Designing a nanobody against a Rap1a immunity protein domain

On a surface of helices and loops, where hydrophobic side chains lie among polar and charged ones, a binder has to cover nonpolar patches without burying polar groups that lack a partner. A nanobody (VHH) meets this problem on its target here, a bacterial Rap1a immunity protein domain-containing protein. The structures and binding effects, however plausible, are computed rather than measured.

Target sequence: MQRLPISLAAVLFSLPASAFDTSTQMTGAGFSSACTRANESWIGFCNGYIQAAVDSVQKSDGICIPSGTTRTELVTLVEKAITGSDQLKALNANEAVHLVMRQSYPCP

Starting nanobody: AVQLQASGGGFVQPGGSLRLSCAASGFTFSRSFMNWFRQAPGKEREFVSEILPGGIITYYADSVKGRFTISRDNSKNTVYLQMNSLRAEDTATYYCAKGNGPFGSRERYEYWGQGTQVTVSS

Folding the sequences together gives this model.
């Protein structure tokens, strides 16, 4: 029998939205640092982050990723592009990822 | 067939500037990663710069950062290399290359063209 209190569970589910602030946002440098770490949990982080960025692509973004492009290819592209650029490292990580995708896969 | 024609080389004194151009044909230039490489006599061909298809994201070898600027004009199918503050060690044959995909080793570049000679000497 789980003693999870209903009122505390409701508070826990509401906290993520009320606790949001810009100090918790990742920069491109933070993404690069996390994605170049040599362990499997950080490989999972990179895969998940890139998948979320792909899922959030809108038509107005001008990003046309070719059919059959794998997530591994995207992770490799984005990790190398951000790690190699001080400009991209200074951006919000999501913005840096989308910029790399737009510059690598511009729409016709 | 893929053709890459680099031009704009010449003789220049140390501290001078040159602008190289590379005219491309035979492929979809606007969707291709473009690169500059160079080779001095007796040395291996080395990476100089890369520019992504969108034209904003660029990369440079440490030896040329701050002095060289790569750019592209997709309407003219042309990639450029602006070389400033030239040094004797920049003397080489400069090649443009078409990349096969995102950022990679020089073994992944399919075409190099004829190259253009840059000579930096007083």
């Amino acid at each position: 029998m789980q003693r999870l209190p209903i009122s505390l569970a409701a508070v826990l589910f509401s906290l993520p939205a009320s606790a949001f602030d810009t100090s918790t946002q990742m920069t491109g440098a933070g993404f690069s640092s996390a994605c170049t770490r040599a362990n499997e949990s950080w490989i999972g982080f990179c895969n998940g982050y890139i998948q979320a960025a792909v899922d959030s692509v809108q038509k107005s973004d001008g990003i046309c990723i070719p059919s059959g492009t794998t997530r591994t290819e995207l992770v490799t592209l984005v990790e190398k592009a951000i790690t190699g650029s001080d400009q991209l490292k200074a951006l919000n990580a999501n913005e840096a990822v989308h910029l790399v995708m737009r510059q690598s896969y511009p729409c016709p | 067939a893929v053709q890459l024609q680099a031009s704009g080389g010449g003789f220049v004194q140390p501290g001078g500037s040159l602008r190289l151009s590379c005219a491309a044909s035979g492929f979809t230039f606007s969707r291709s990663f473009m690169n500059w490489f160079r080779q001095a006599p007796g040395k291996e061909r080395e990476f100089v710069s890369e520019i992504l298809p969108g034209g904003i994201i660029t990369y440079y070898a440490d030896s040329v950062k701050g002095r060289f600027t790569i750019s592209r004009d997709n309407s003219k199918n042309t990639v450029y290399l602006q070389m400033n503050s030239l040094r004797a060690e920049d003397t080489a044959t400069y090649y443009c290359a078409k990349g096969n995909g995102p950022f990679g080793s020089r073994e992944r570049y399919e075409y190099w063209g004829q190259g253009t000679q840059v000579t930096v000497s007083s």

Numbering runs sequentially along each chain and follows no antibody scheme. Each variant alters the incumbent, the best nanobody so far.

The first variant changes Phe103 to Tyr in CDR3. The starting nanobody cannot be placed reliably on the target, so the phenylalanine has no known partners. Modeling suggests that the binder loses affinity. Its placement stays uncertain, leaving no contacts to explain the loss, and Phe103 is kept.

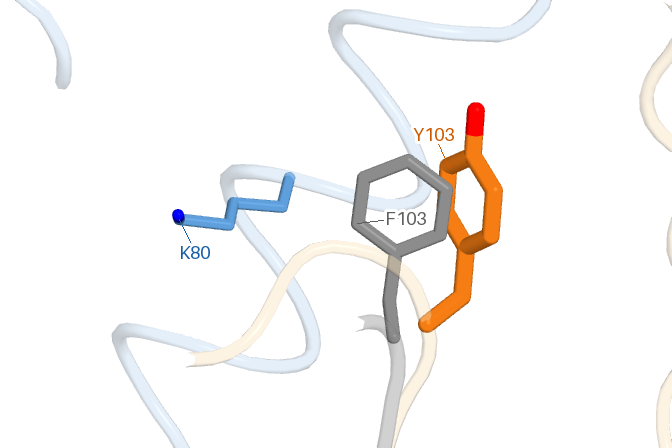
Phe103 to Tyr, with the old side chain in gray, the new one in orange and target Lys80 in blue. These views use one predicted model apiece and draw its polar contacts as dashes; the discussion ignores those that don't recur across predictions.

Ile56 to Leu alters a CDR2 residue whose contacts are likewise unknown. This variant is predicted to bind more strongly, and it becomes the incumbent. A defined complex emerges, with Leu56 lying against target Gln103 and hydrogen-bonding to it through the binder backbone. Moving the side-chain branch away from the backbone may help the loop settle there.

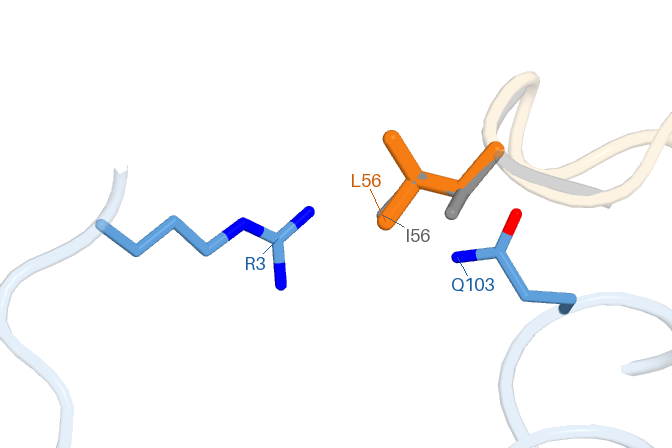
Ile56 to Leu, with target Arg3 and Gln103.

Phe103 to Tyr is tried again on this incumbent, where the phenylalanine has no consistent target contact. Predicted affinity turns out lower. The variant has no reliable placement, and the contacts do not explain why the hydroxyl is unwelcome in both backgrounds.

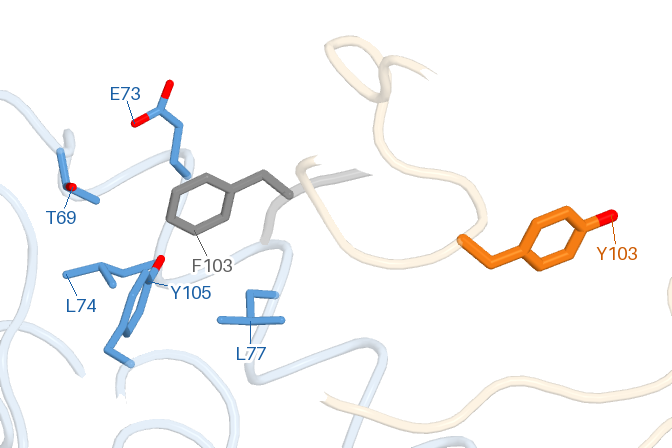
Phe103 to Tyr, overlaid on the earlier design's pose, with target Glu73, Leu77 and Tyr105.

Pro102 to Ile replaces a CDR3 residue that just grazes target Leu77. In this mutant, modeled binding is greatly diminished. No dependable complex remains. Such a large cost for so light a contact suggests that proline helps shape the loop by restricting its backbone.

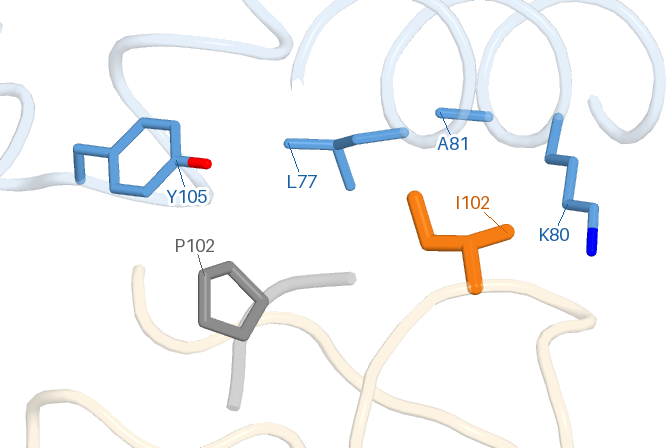
Pro102 to Ile, overlaid on the earlier design's pose, with target Leu77, Lys80, Ala81 and Tyr105.

Leu52 to Ile reshapes a CDR2 side chain that rests on target Gln103. What it produces is weaker predicted binding. The nanobody's position becomes uncertain, perhaps because a branch next to the backbone fits poorly at this point in the loop.

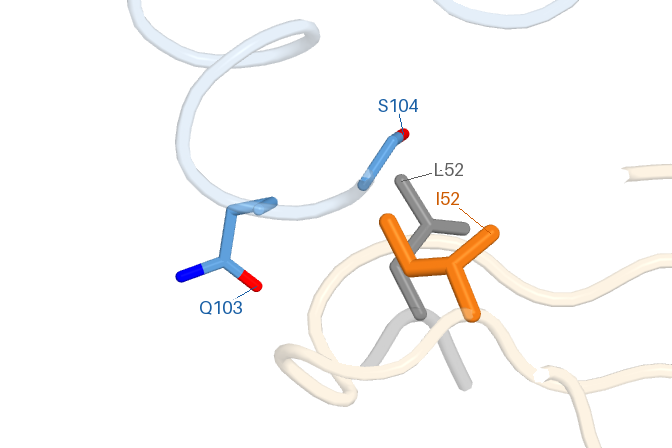
Leu52 to Ile, with target Gln103 and Ser104.

Gly54 to Tyr adds a large ring where the CDR2 backbone hydrogen-bonds to the backbone of target Gln103. The substitution is worth a look because it severely impairs computed binding. The complex is no longer well defined. Glycine probably permits a close approach or a tight turn that tyrosine cannot manage.

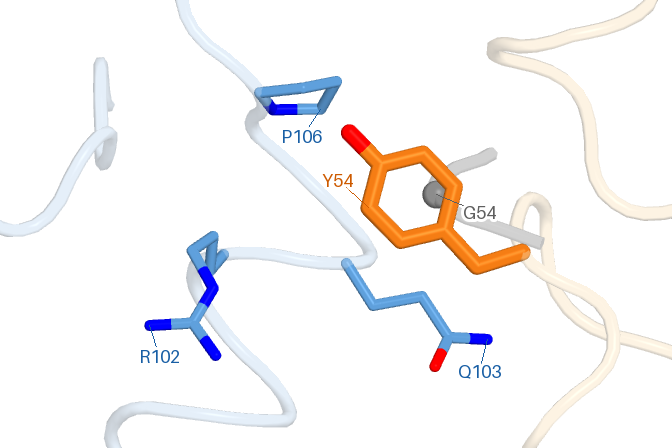
Gly54 to Tyr, with target Arg102, Gln103 and Pro106.

Ile57 to Val removes one carbon from a CDR2 side chain nestled among target Leu88, Leu99, Val100 and Gln103. Modeling suggests a large loss of affinity. No reliable placement is found, and the likely reason is that valine underfills this mostly hydrophobic patch.

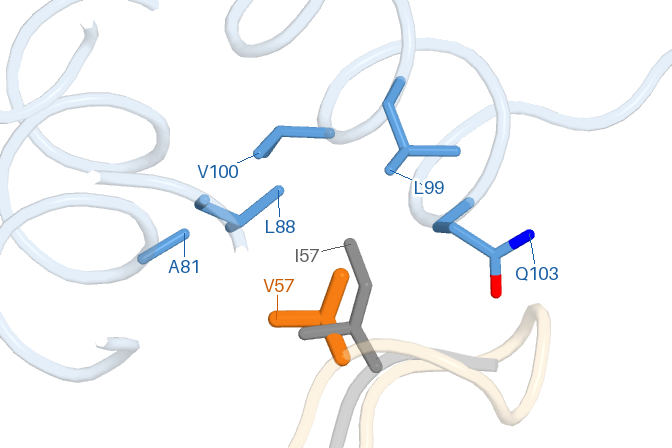
Ile57 to Val, with target Ala81, Leu88, Leu99, Val100 and Gln103.

Phe33 to Trp enlarges a CDR1 ring that leans on target Leu77. The variant is expected to bind more weakly than the incumbent. Its contacts cannot be assigned, but the bulkier indole may not fit the space available.

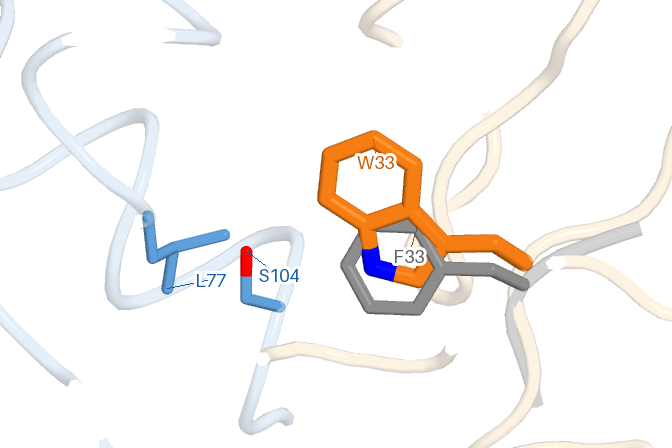
Phe33 to Trp, with target Leu77 and Ser104.

Tyr59 to Thr shortens a CDR2 residue that covers target Ala81, Gly84 and Ser85 and hydrogen-bonds to the Ala81 backbone. Computed affinity turns out much lower. The binding geometry becomes uncertain. Threonine keeps a hydroxyl but probably lacks both the reach and the broad packing face of tyrosine.

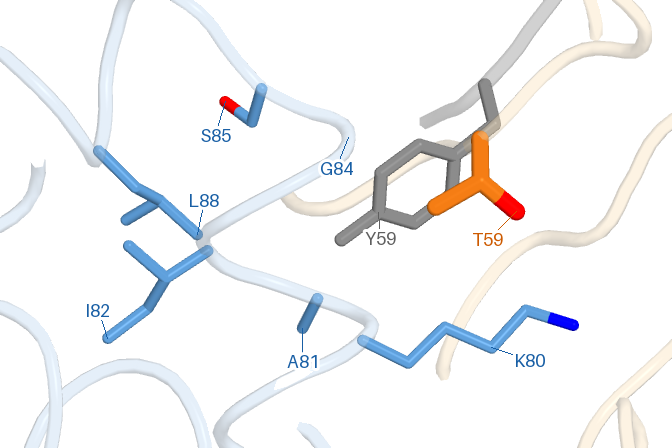
Tyr59 to Thr, with target Lys80, Ala81, Gly84 and Ser85.

Pro53 to Gly removes a CDR2 ring seated against target Ser104 and Pro106. Predicted binding of the mutant is sharply diminished. It has no settled position, plausibly because glycine both gives up packing surface and loosens the loop. The incumbent still carries only Ile56 to Leu.

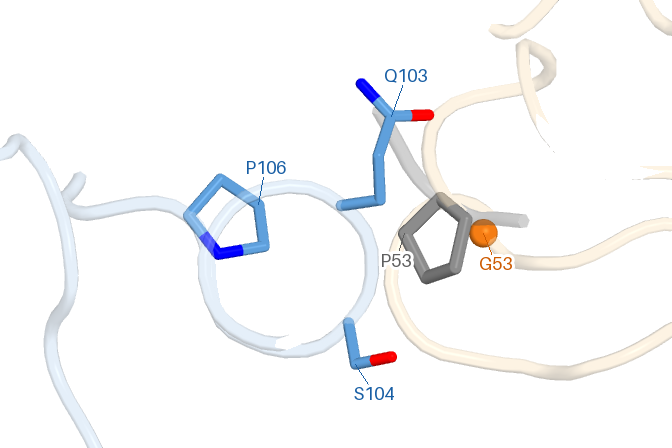
Pro53 to Gly, with target Gln103, Ser104 and Pro106.

Gly99 to Thr adds a side chain at a CDR3 position with no persistent target contact. What it produces is tighter modeled binding, and it is carried forward. Thr99 makes no lasting contact either, but the nanobody shifts. Binder Phe33 and Leu52 now meet target Ser104, and binder Tyr59 meets target Lys80. Meanwhile Leu52 leaves target Gln103, and binder Ile57 leaves target Leu88 and Leu99. The benefit seems indirect, perhaps arising from a firmer or reshaped CDR3.

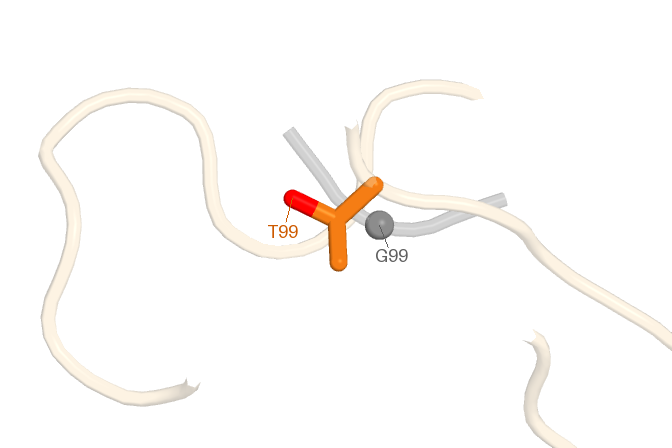
Gly99 to Thr, with the old binder overlaid on the new pose and no target residue near enough to draw.

Tyr59 to Gln replaces the ring that now lies against target Lys80 and Ala81 and still hydrogen-bonds to the Ala81 backbone. The variant is expected to bind far more weakly than the incumbent. It cannot be placed reliably. As with threonine, a polar group without the aromatic ring appears insufficient.

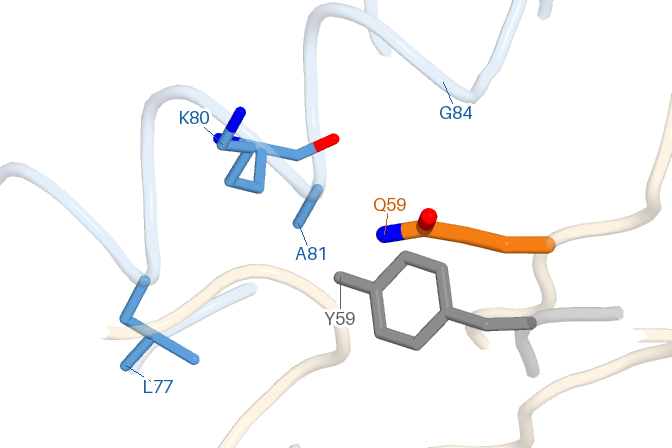
Tyr59 to Gln, with target Leu77, Lys80, Ala81 and Gly84.

Phe33 to His puts a smaller, more polar ring where phenylalanine presses on target Ser104. Predicted affinity turns out lower. His33 only brushes the serine, although binder Leu52 regains contact with target Gln103. Together with the tryptophan result, this suggests that phenylalanine's size and nonpolar face suit the position.

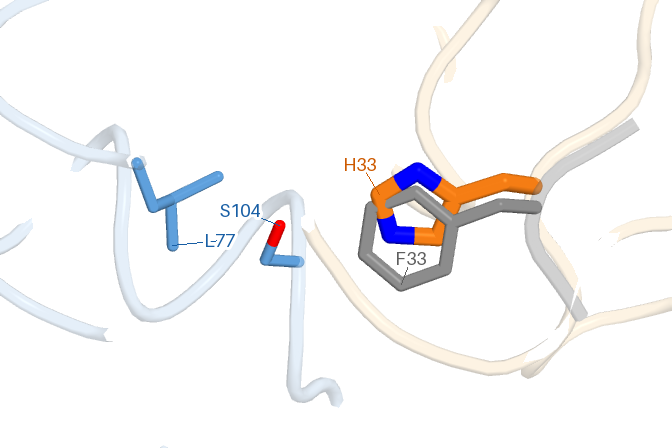
Phe33 to His, with target Leu77 and Ser104.

Leu52 to His brings the same polar ring to another position touching target Ser104. In this mutant, computed binding is greatly enhanced, making it the incumbent. His52 hydrogen-bonds to Ser104, and binder Phe33 gains contact with target Tyr105. Histidine probably satisfies the serine at the interface in a way that neither leucine nor isoleucine can.

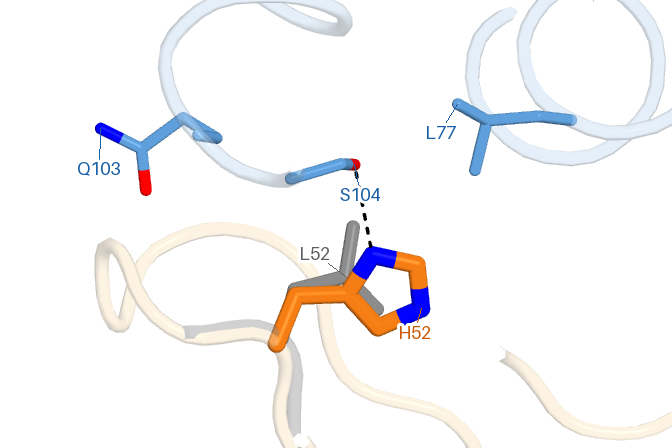
Leu52 to His, with target Leu77, Gln103 and Ser104.

Pro102 to Met introduces a long, flexible side chain where proline now sits against target Leu77. What it produces is much weaker predicted binding. Met102 finds no stable partner, and binder Phe33 loses target Tyr105. As with isoleucine, extra hydrophobic bulk apparently cannot replace proline's compact, constrained ring.

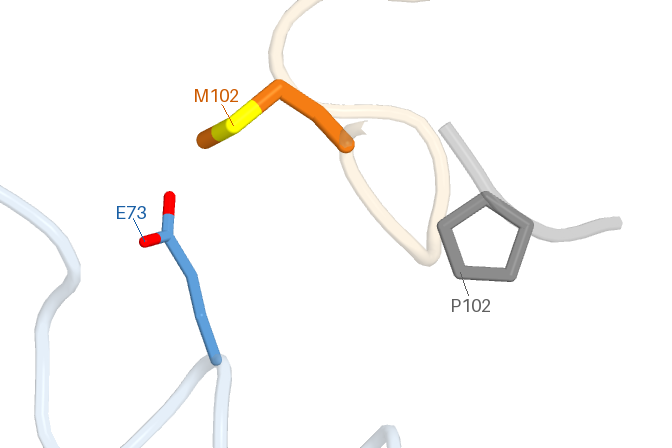
Pro102 to Met, with the old binder overlaid on the new pose and target Glu73 shown.

Pro53 to Thr offers hydrogen-bond donors in place of the ring that touches target Ser104 and Pro106. It is worth a look because it strongly impairs modeled binding. Thr53 bonds to the backbone of target Gln103 through both its backbone and its side chain, but binder Gly54 loses its own bond there. Binder Tyr59 switches its hydrogen bond from the backbone of target Ala81 to that of Leu77, binder Leu56 picks up target Gln87, and binder Phe33 loses target Tyr105. The new bonds seem to come at the price of a better overall arrangement, and Pro53 stays.

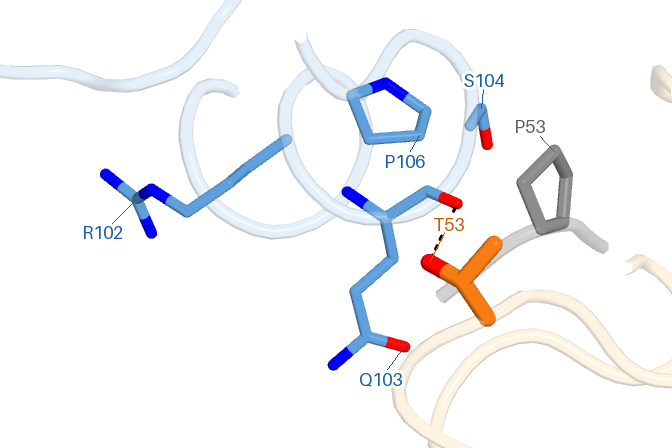
Pro53 to Thr, with target Arg102, Gln103, Ser104 and Pro106.

The best design combines Ile56 to Leu, Gly99 to Thr and Leu52 to His. It has a confidently modeled interface and is predicted to bind far better than the starting nanobody.

Final nanobody: AVQLQASGGGFVQPGGSLRLSCAASGFTFSRSFMNWFRQAPGKEREFVSEIHPGGLITYYADSVKGRFTISRDNSKNTVYLQMNSLRAEDTATYYCAKTNGPFGSRERYEYWGQGTQVTVSS

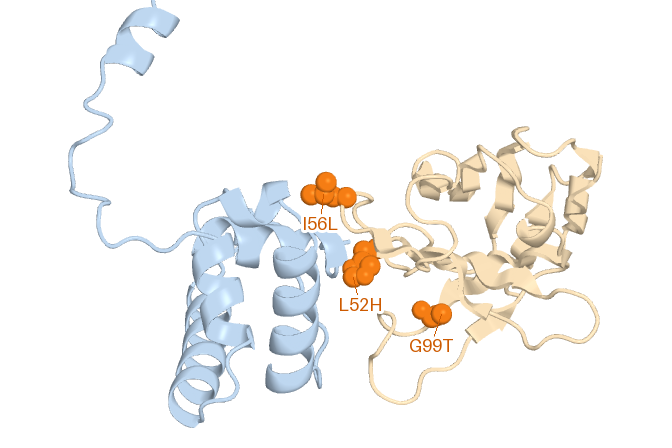
The final complex, with the target in pale blue, the binder in pale orange and the substituted His52, Leu56 and Thr99 side chains as orange spheres.

The predictions favor a binder whose CDR2 fits closely around target Gln103 and Ser104. They prefer histidine at binder position 52 to hydrogen-bond with Ser104, proline at 53 against Ser104 and Pro106, and glycine at 54, whose backbone joins those of binder Gly55 and Leu56 in bonding to Gln103. Leucine at 56 and isoleucine at 57 cover target Leu99, Val100 and Ala81 between them. Tyrosine at 59 supplies a ring against target Lys80 and a hydrogen bond to the Ala81 backbone.

Around that core, the models favor binder Phe33 against target Ser104 and Tyr105, Pro102 against target Leu77, and threonine over glycine at binder position 99. Binder Arg31 bonds to the backbone of target Pro106 and touches Pro108, though no variant tests it. The predictions argue against replacing binder Pro53 or Pro102, adding bulk at 54, shortening 57, removing the ring at 59, resizing the ring at 33 or adding a hydroxyl to Phe103. Added polarity appears to help where it meets a partner without displacing the hydrogen bonds already in place.